# Shaping a minibinder against the toxin MqsR

The target is MqsR (motility quorum-sensing regulator), the toxin of a toxin-antitoxin system, here from Alphaproteobacteria. The sequence may represent one domain of the protein.

Target sequence: MAPHNPLAKVRALAADEEACSFFSPVLEELRTRKLDTDDLRAIIQTELGEAHFSKSEPTRRHHPTTVSDYYSIWVDDCADWMFLKLLVTGADVLVVTSFKKDIDR

Starting binder, a 63-residue minibinder: VSEEEERYEREMSEEGKAAARRLRALERAGKIRVRILELDEDTFLLGYFDGNGWVNIAVPRAR

Modelled complex:
């Protein structure tokens, strides 16, 4: 199974601070773990792989125009398996909507 | 502010417009940068950058 948002594109967008955006809960999780958005962008850019991909779902059930991809990845700086949920908008902005402990790992 | 961002702001819910006005005031004061993007046909991303990355608030389209 391959992610809906091509991983090569996701990695390229993660390299550009202006092309990334984060929901507030993601920022709060990063703060709690003493990380920042530069750290998360680096994880996405250099560590995230297709082996971490679990599934895709439409971001909204009503009139879906984006598809969210779900990943589970061990993050050394967190000492945890982390659930990561992201999408790419039609304007080529990478949006990270979730980053939290993966309770299933 | 682009023509697309002006349109998105007009099409937001009233709560979203109020939030955008507050953020634009901070932008005029030079404290943050603001941008508005479309997430999907029903939702906008009202974003601000305070030096540490873009943060978004999901804002619905007006009824």
């Amino acid at each position: 199974m391959a992610p809906h948002n091509p991983l090569a594109k996701v990695r390229a967008l993660a390299a550009d601070e202006e092309a990334c955006s984060f929901f507030s809960p993601v920022l709060e999780e990063l703060r709690t773990r003493k990380l920042d958005t530069d750290d998360l962008r680096a994880i996405i850019q250099t560590e995230l792989g297709e082996a971490h991909f679990s599934k895709s779902e439409p971001t909204r059930r009503h009139h879906p125009t984006t598809v969210s991809d779900y990943y589970s990845i061990w993050v050394d700086d967190c000492a945890d398996w982390m659930f990561l949920k992201l999408l790419v908008t039609g304007a080529d902005v990478l949006v990270v909507t979730s980053f939290k402990k993966d309770i299933d790992r | 502010v682009s023509e697309e961002e002006e349109r998105y702001e007009r099409e937001m819910s009233e709560e979203g417009k109020a939030a955008a006005r507050r953020l634009r005031a901070l932008e005029r004061a030079g404290k943050i940068r603001v941008r508005i993007l479309e997430l999907d046909e029903d939702t906008f991303l009202l974003g601000y950058f305070d030096g540490n990355g873009w943060v978004n608030i999901a804002v619905p389209r007006a009824r």

The site on the target includes a helical stretch carrying Glu17 and Glu18, a strand running from Cys20 to Phe22, and Phe23 just beyond it. Nearby lie the hydrophobic strand residues Leu87, Val93 and Val95, and a polar loop containing Arg60 and His63. The binder approaches with three strands and their connecting loops, and its third strand pairs with the target's backbone at Phe22.

All structures and binding outcomes here are computed, and none is measured. Each round makes one or two swaps in the parent, the best design so far, and compares the variant with it. Swapped residues always belong to the binder.

## The third strand and its flanks

Round 1. Does changing Trp54 to Thr make the binder bind the target better?

Prediction: No, it binds worse. In the parent, Trp54 sits on the third strand, hydrogen-bonds to the target's Glu18, lies against Glu18 and Ser21, and pairs its backbone with Phe22. The threonine variant cannot be placed on the target with confidence. Threonine suits a strand, but it is probably too short to cover the same surface. Trp54 stays.

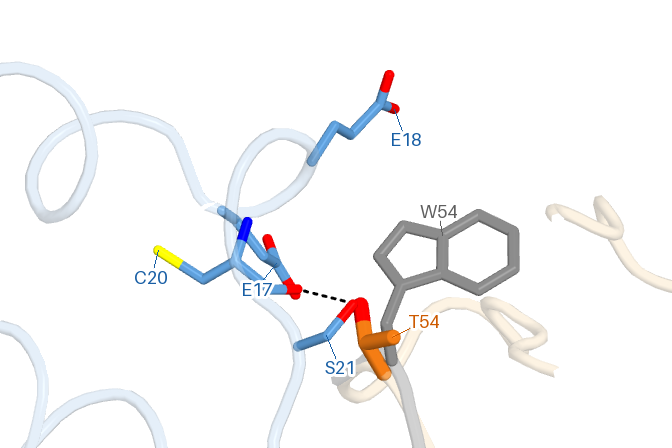
Trp54 to Thr near the target's Glu17, Glu18, Cys20 and Ser21, with the old side chain in gray, the new one in orange and target residues in blue. Dashes in these pictures mark polar contacts in a single prediction; the text goes by what most predictions agree on, which may be fewer bonds.

Round 2. Is binding preserved when Gly53 goes to Ala and Ala58 goes to Pro?

Prediction: Preserved and greatly improved. Gly53, in the loop before the third strand, only grazes the target's Glu17 and Thr37, whereas alanine rests against Phe22 and Thr37. Further along the strand, Ala58 has no lasting contact, whereas proline meets the ring of Phe23. Hydrogen bonds from the binder's Arg35 to the target's Cys20 backbone and from the binder's Asn52 backbone to Thr37 drop out.

The added nonpolar contact, perhaps helped by a stiffer backbone, seems to outweigh those losses. Neither swap can be credited alone, and both enter the new parent.

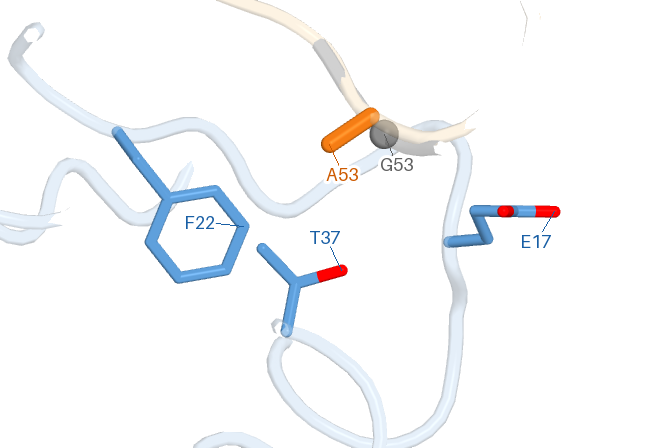
Gly53 to Ala, with the target's Glu17, Phe22 and Thr37.

## Side chains across the sheet

Round 3. Briefly, what does Leu39 to Met do to binding?

Prediction: It impairs it severely. Leu39, on the first strand, leans against the target's Leu87, and in this parent its backbone hydrogen-bonds to Thr65. With methionine, no reliable complex emerges. Both side chains are hydrophobic, so the compact, branched shape of leucine may be what matters. The parent keeps it.

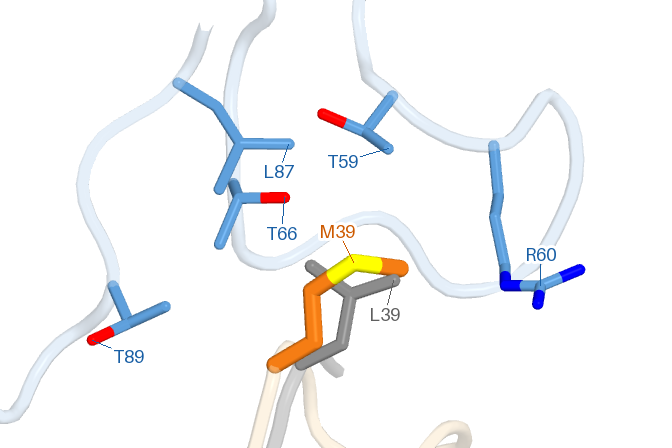
Leu39 to Met among the target's Thr59, Arg60, Thr66, Leu87 and Thr89.

Round 4. Is binding enhanced by changing Trp54 to Phe?

Prediction: No, it is sharply diminished. The variant has no dependable binding position. Phenylalanine remains aromatic, but it is smaller than tryptophan and lacks the ring NH that can donate a hydrogen bond to the target's Glu18. Taken with the threonine result, this suggests that the position needs the broad indole ring, its donor, or both. Trp54 is retained.

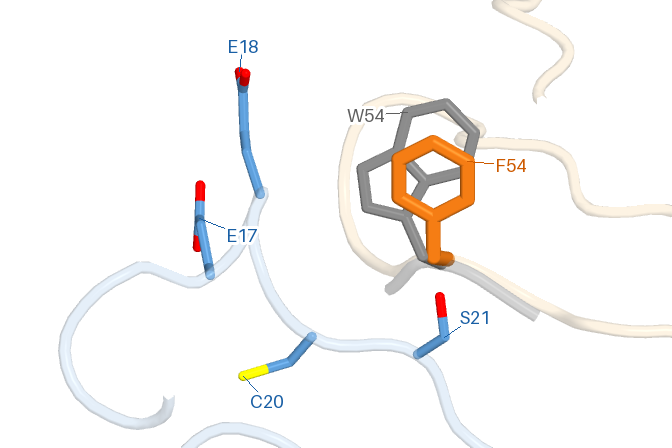
Trp54 to Phe beside the target's Glu17, Glu18, Cys20 and Ser21.

Round 5. Plainly put, does Phe49 to Tyr help or harm binding?

Prediction: Neither, really. Phe49, on the second strand, lies against the target's Glu17. Tyrosine keeps that contact and adds a hydrogen bond to the same residue. An exposed hydrogen bond often gains little because it replaces bonds to water, which may be the case here. The parent is unchanged.

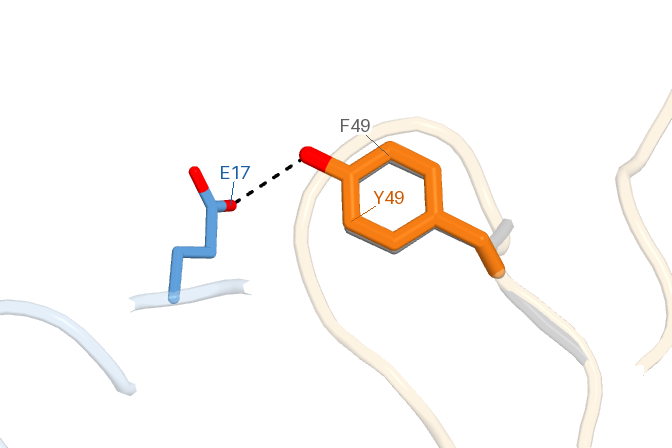
Phe49 to Tyr next to the target's Glu17.

Round 6. Would Leu45 to Tyr make a stronger or a weaker candidate for binding?

Prediction: Much weaker, it seems. Leu45 projects from the second strand onto the target's Phe23 and Val95. The tyrosine variant fails to settle into a credible complex. A longer, rigid ring tipped with a hydroxyl is probably a poor fit for a greasy patch that leucine already covers, and the swap is dropped.

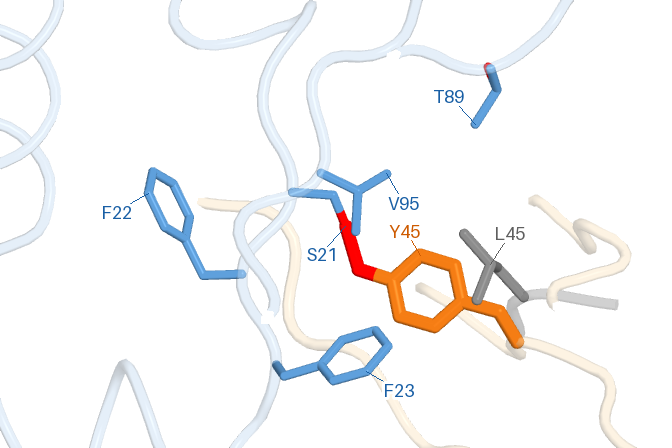
Leu45 to Tyr, with the target's Ser21, Phe22, Phe23, Thr89 and Val95.

Round 7. Does changing Asn56 to Gln make the binder bind better?

Prediction: No, it binds much worse. Asn56, on the third strand, hydrogen-bonds to the target's Ser21, pairs its backbone with Phe22 and touches Phe23. Glutamine keeps all of this and also presses against Ser21, so the contacts alone do not explain the decline. One possibility is that the longer side chain crowds the place where the strands meet. The swap is not kept.

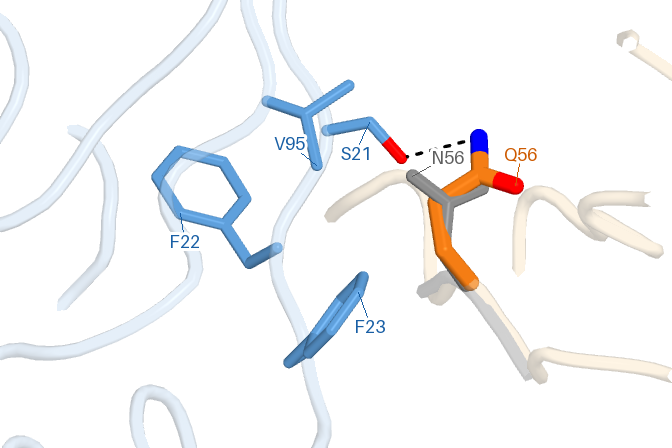
Asn56 to Gln near the target's Ser21, Phe22, Phe23 and Val95.

## The acidic turn facing the target's Arg60 loop

Round 8. Is binding preserved in the Asp40 to Glu variant?

Prediction: No, it is heavily reduced. Asp40, at the end of the first strand, lies against the target's Arg60 and forms a salt bridge with it. Glutamate carries the same charge, yet the variant yields no trustworthy complex. Its extra methylene may put the carboxylate in the wrong place or unsettle the neighboring turn. Asp40 stays.

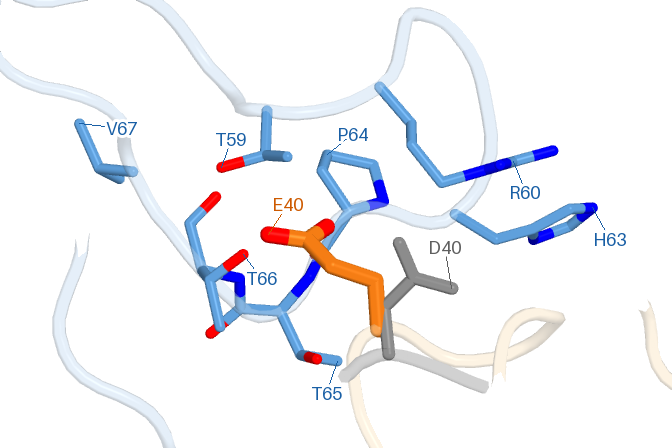
Asp40 to Glu, with the variant laid onto the parent's pose beside the target's Thr59, Arg60 and His63 through Val67.

Round 9. In short, how does Asp42 to Glu affect binding?

Prediction: It impairs it. Asp42, in the loop between the first and second strands, only brushes the target's Arg60 and His62. Glutamate reaches the target's Arg61 and rests against it, but the new contact brings no net benefit. Aspartate often stabilizes tight turns, so the cost may lie in the shape of the binder's own loop. The parent keeps Asp42.

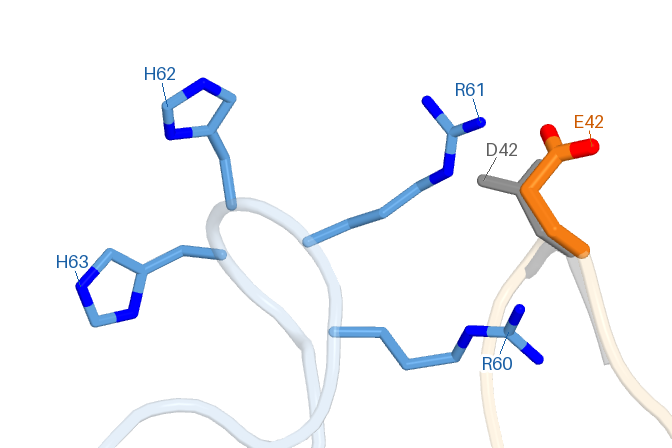
Asp42 to Glu beside the target's Arg60, Arg61, His62 and His63.

## Along the target's Glu17 to Phe23 stretch

Round 10. Is binding enhanced by changing Phe49 to His?

Prediction: Yes, it is enhanced. Like phenylalanine, histidine lies against the target's Glu17, and it adds a hydrogen bond to that residue. Tyrosine also makes such a bond without any gain, so the bond alone cannot account for the result. The smaller, more polar ring may sit more comfortably beside an acidic side chain. His49 joins the parent.

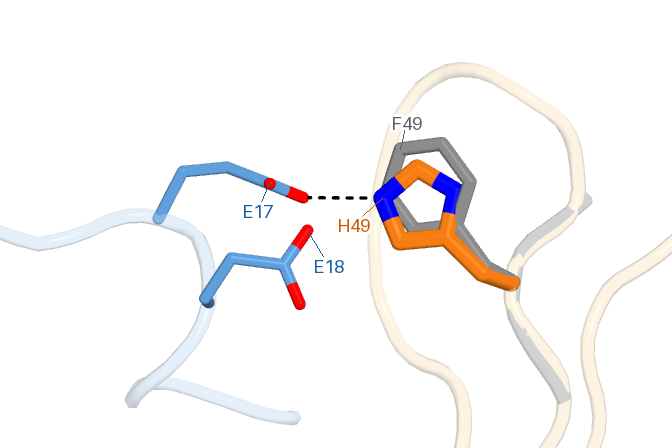
Phe49 to His, with the target's Glu17 and Glu18.

Round 11. Does Asn56 to Ala help or harm binding?

Prediction: It helps a great deal. Alanine gives up the hydrogen bond to the target's Ser21 while keeping the backbone pairing with Phe22 and the contact with Phe23. Elsewhere, the binder's Arg35 regains its hydrogen bond to the Cys20 backbone, and its Asp40 settles against Thr65.

Since glutamine does badly here and alanine does well, space appears to be limited. A small side chain may let the whole sheet seat more closely. Ala56 is carried forward.

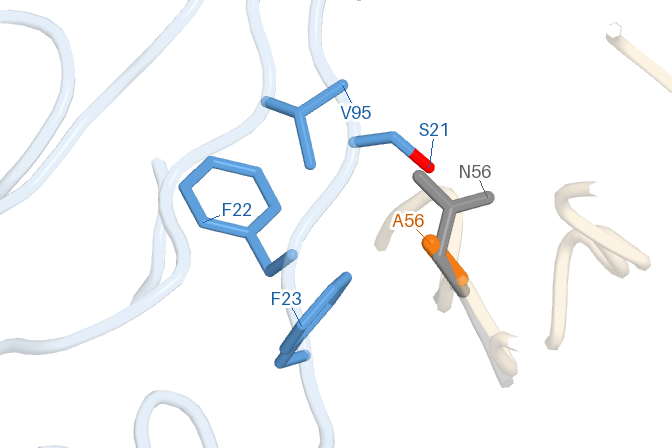
Asn56 to Ala near the target's Ser21, Phe22, Phe23 and Val95.

Round 12. Would Leu39 to His together with Ala56 to Val make a stronger or a weaker candidate?

Prediction: Weaker, it seems. His39 loses leucine's contact with the target's Leu87 and makes a backbone hydrogen bond to Thr66. Val56 keeps the backbone pairing and spreads its side-chain contact from Phe23 to Ser21 and Phe22.

The rest of the interface shifts as well. The binder's Leu37 now meets the target's Thr89, and its Glu41 meets Arg60. However, Asp40 leaves Thr65, Pro58 leaves Phe23, and the binder's Thr43 loses its hydrogen bond to Arg60. Lost hydrophobic contact at 39 or crowding at 56 could be responsible, and this round cannot separate them. Neither swap is kept.

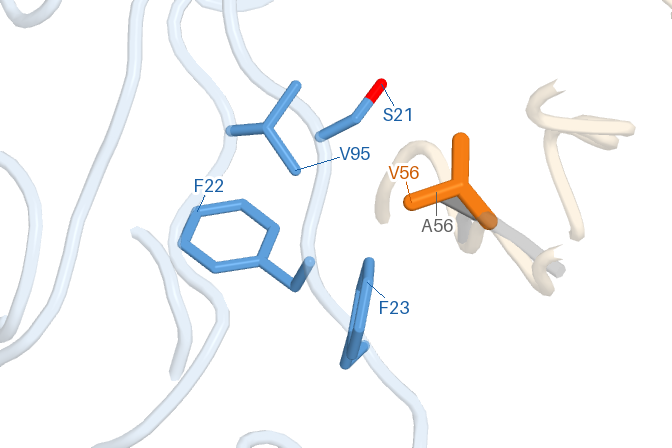
Ala56 to Val, with the target's Ser21, Phe22, Phe23 and Val95.

## The first strand and the turn beyond it

Round 13. Do Arg33 to Trp and Asp42 to Pro, made together, improve binding?

Prediction: No, the variant binds much worse. In the parent, Arg33 on the first strand forms a salt bridge with the target's Glu18, and Asp42 now hydrogen-bonds to His63. The variant has no convincing position on the target. Tryptophan cannot supply the positive charge, while proline removes the carboxylate and constrains the turn. Either change could do the damage, and both are discarded.

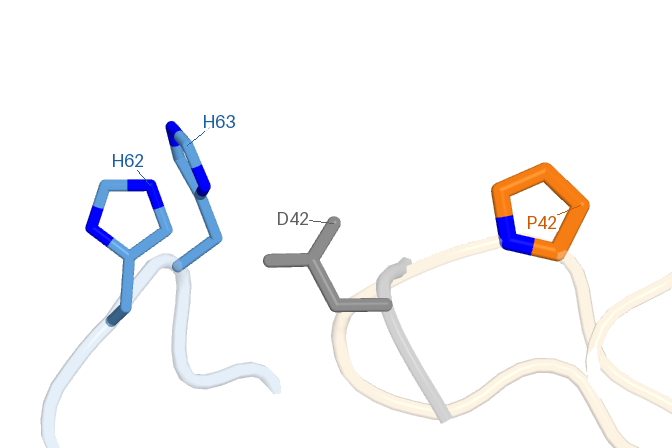
Asp42 to Pro, with the variant laid onto the parent's pose near the target's His62 and His63.

Round 14. Is binding preserved in the Arg35 to Asp variant?

Prediction: No, it is drastically reduced. Arg35 reaches from the first strand to hydrogen-bond with the target's backbone at Glu18 and Cys20, and it also lies against Val93. With aspartate, the modelled complex becomes unreliable. This short, acidic side chain cannot donate hydrogen bonds to backbone carbonyls, and it may be repelled by Glu18. Arg35 stays.

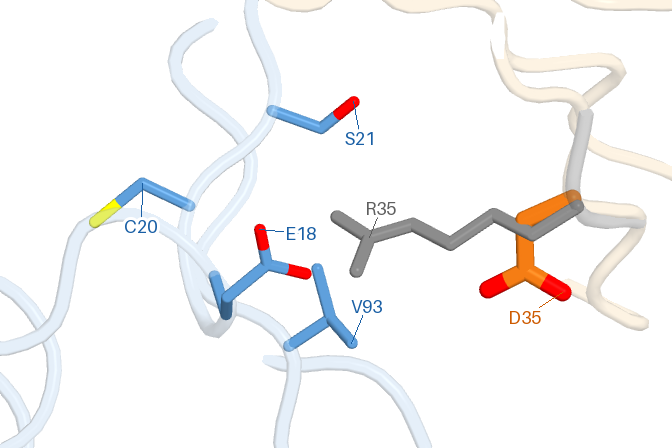
Arg35 to Asp, with the variant laid onto the parent's pose beside the target's Glu18, Cys20, Ser21 and Val93.

## Helix, strand and loop positions around the site

Round 15. Briefly, what does Arg28 to Ala do to binding?

Prediction: It has no appreciable effect. Position 28 lies in the binder's second helix, and neither side chain makes sustained contact with the target. Alanine is well suited to a helix, so the fold presumably tolerates it. With nothing gained, the parent keeps Arg28.

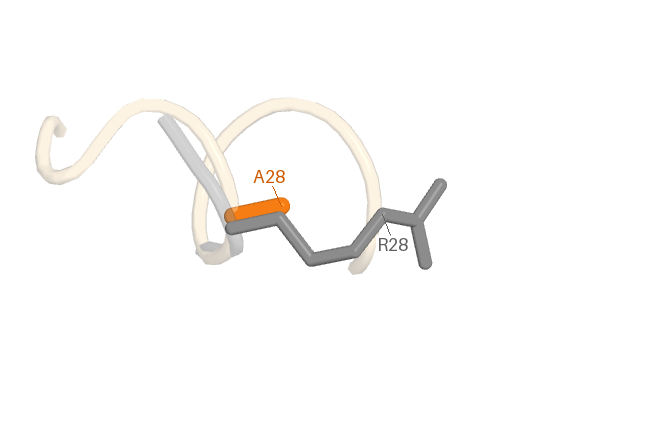
Arg28 to Ala, with no target residue close enough to be drawn.

Round 16. Is binding enhanced by changing Glu38 to Pro?

Prediction: No, it is essentially unaltered. Both residues only skim the target's Thr89 from the first strand. The binder's Asp40 loses its contact with Thr65, apparently at little cost. Proline often disrupts strands, but this position seems able to accommodate it. The swap is not adopted.

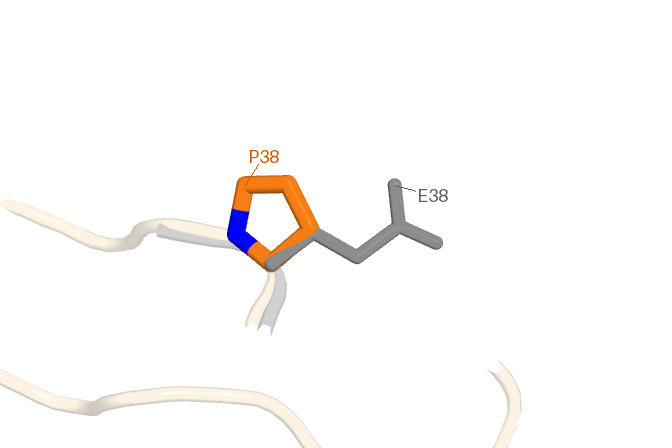
Glu38 to Pro, with no target residue near enough to appear.

Round 17. Plainly put, does Asn52 to Leu help or harm binding?

Prediction: Neither, really. Asn52, in the loop before the third strand, has only glancing contact with the target's Glu17 and Thr37, and the same is true of leucine. The added hydrophobic bulk apparently finds no surface to bury. The parent keeps Asn52.

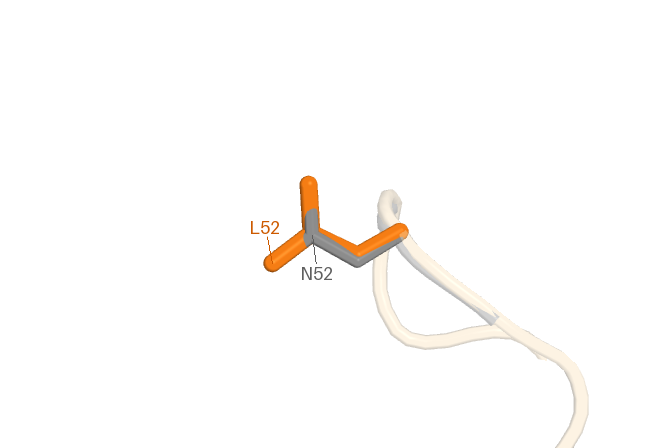
Asn52 to Leu, with no target residue within drawing range.

## The resulting design

The best design overall is the parent produced in round 11. It carries Phe49 to His, Gly53 to Ala, Asn56 to Ala and Ala58 to Pro. It is predicted to bind much better than the starting design, and its interface is modelled with confidence.

Final sequence: VSEEEERYEREMSEEGKAAARRLRALERAGKIRVRILELDEDTFLLGYHDGNAWVAIPVPRAR

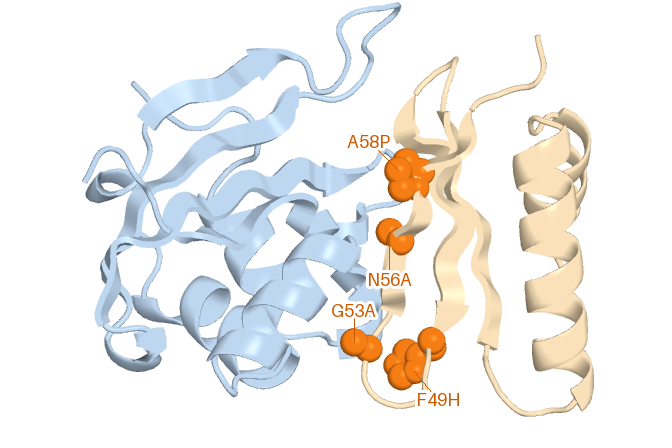
The whole final complex, with the target in pale blue, the binder in pale orange and the side chains that differ from the start as orange spheres.

## What this target wants from a binder

The predictions favor a binder strand that pairs with the target's backbone at Phe22 through positions 54 and 56. Position 54 calls for tryptophan, which covers Glu18 and Ser21 and hydrogen-bonds to Glu18. Position 56 does best with a small alanine, even at the price of a hydrogen bond. On either side, Ala53 and Pro58 are favored as a pair, adding nonpolar contact with the target's Phe22, Thr37 and Phe23.

The target's hydrophobic surface is best served by the binder's Leu45 against Phe23 and Val95, and Leu39 against Leu87. The binder's Leu37 and Val55 also cover Val93 and Leu27, though no swap tests them.

At the acidic end of the site, the predictions favor the binder's Arg35 for the backbone of Glu18 and Cys20, and His49 beside Glu17. Arg33 supplies a salt bridge to Glu18, although its contribution is never isolated. Facing the target's Arg60 and His63, short aspartates are preferred at 40 and 42, alongside the untested Thr43.

The changes to avoid are smaller side chains at 54, methionine at 39, tyrosine at 45, glutamine at 56, glutamate at 40 or 42, and a negative charge at 35. The swaps tried at 28, 38 and 52, which have little or no contact with the target, make little predicted difference. Across the interface, the predictions favor side chains that fit their space closely, and an extra contact or a conserved charge is no guarantee of that fit.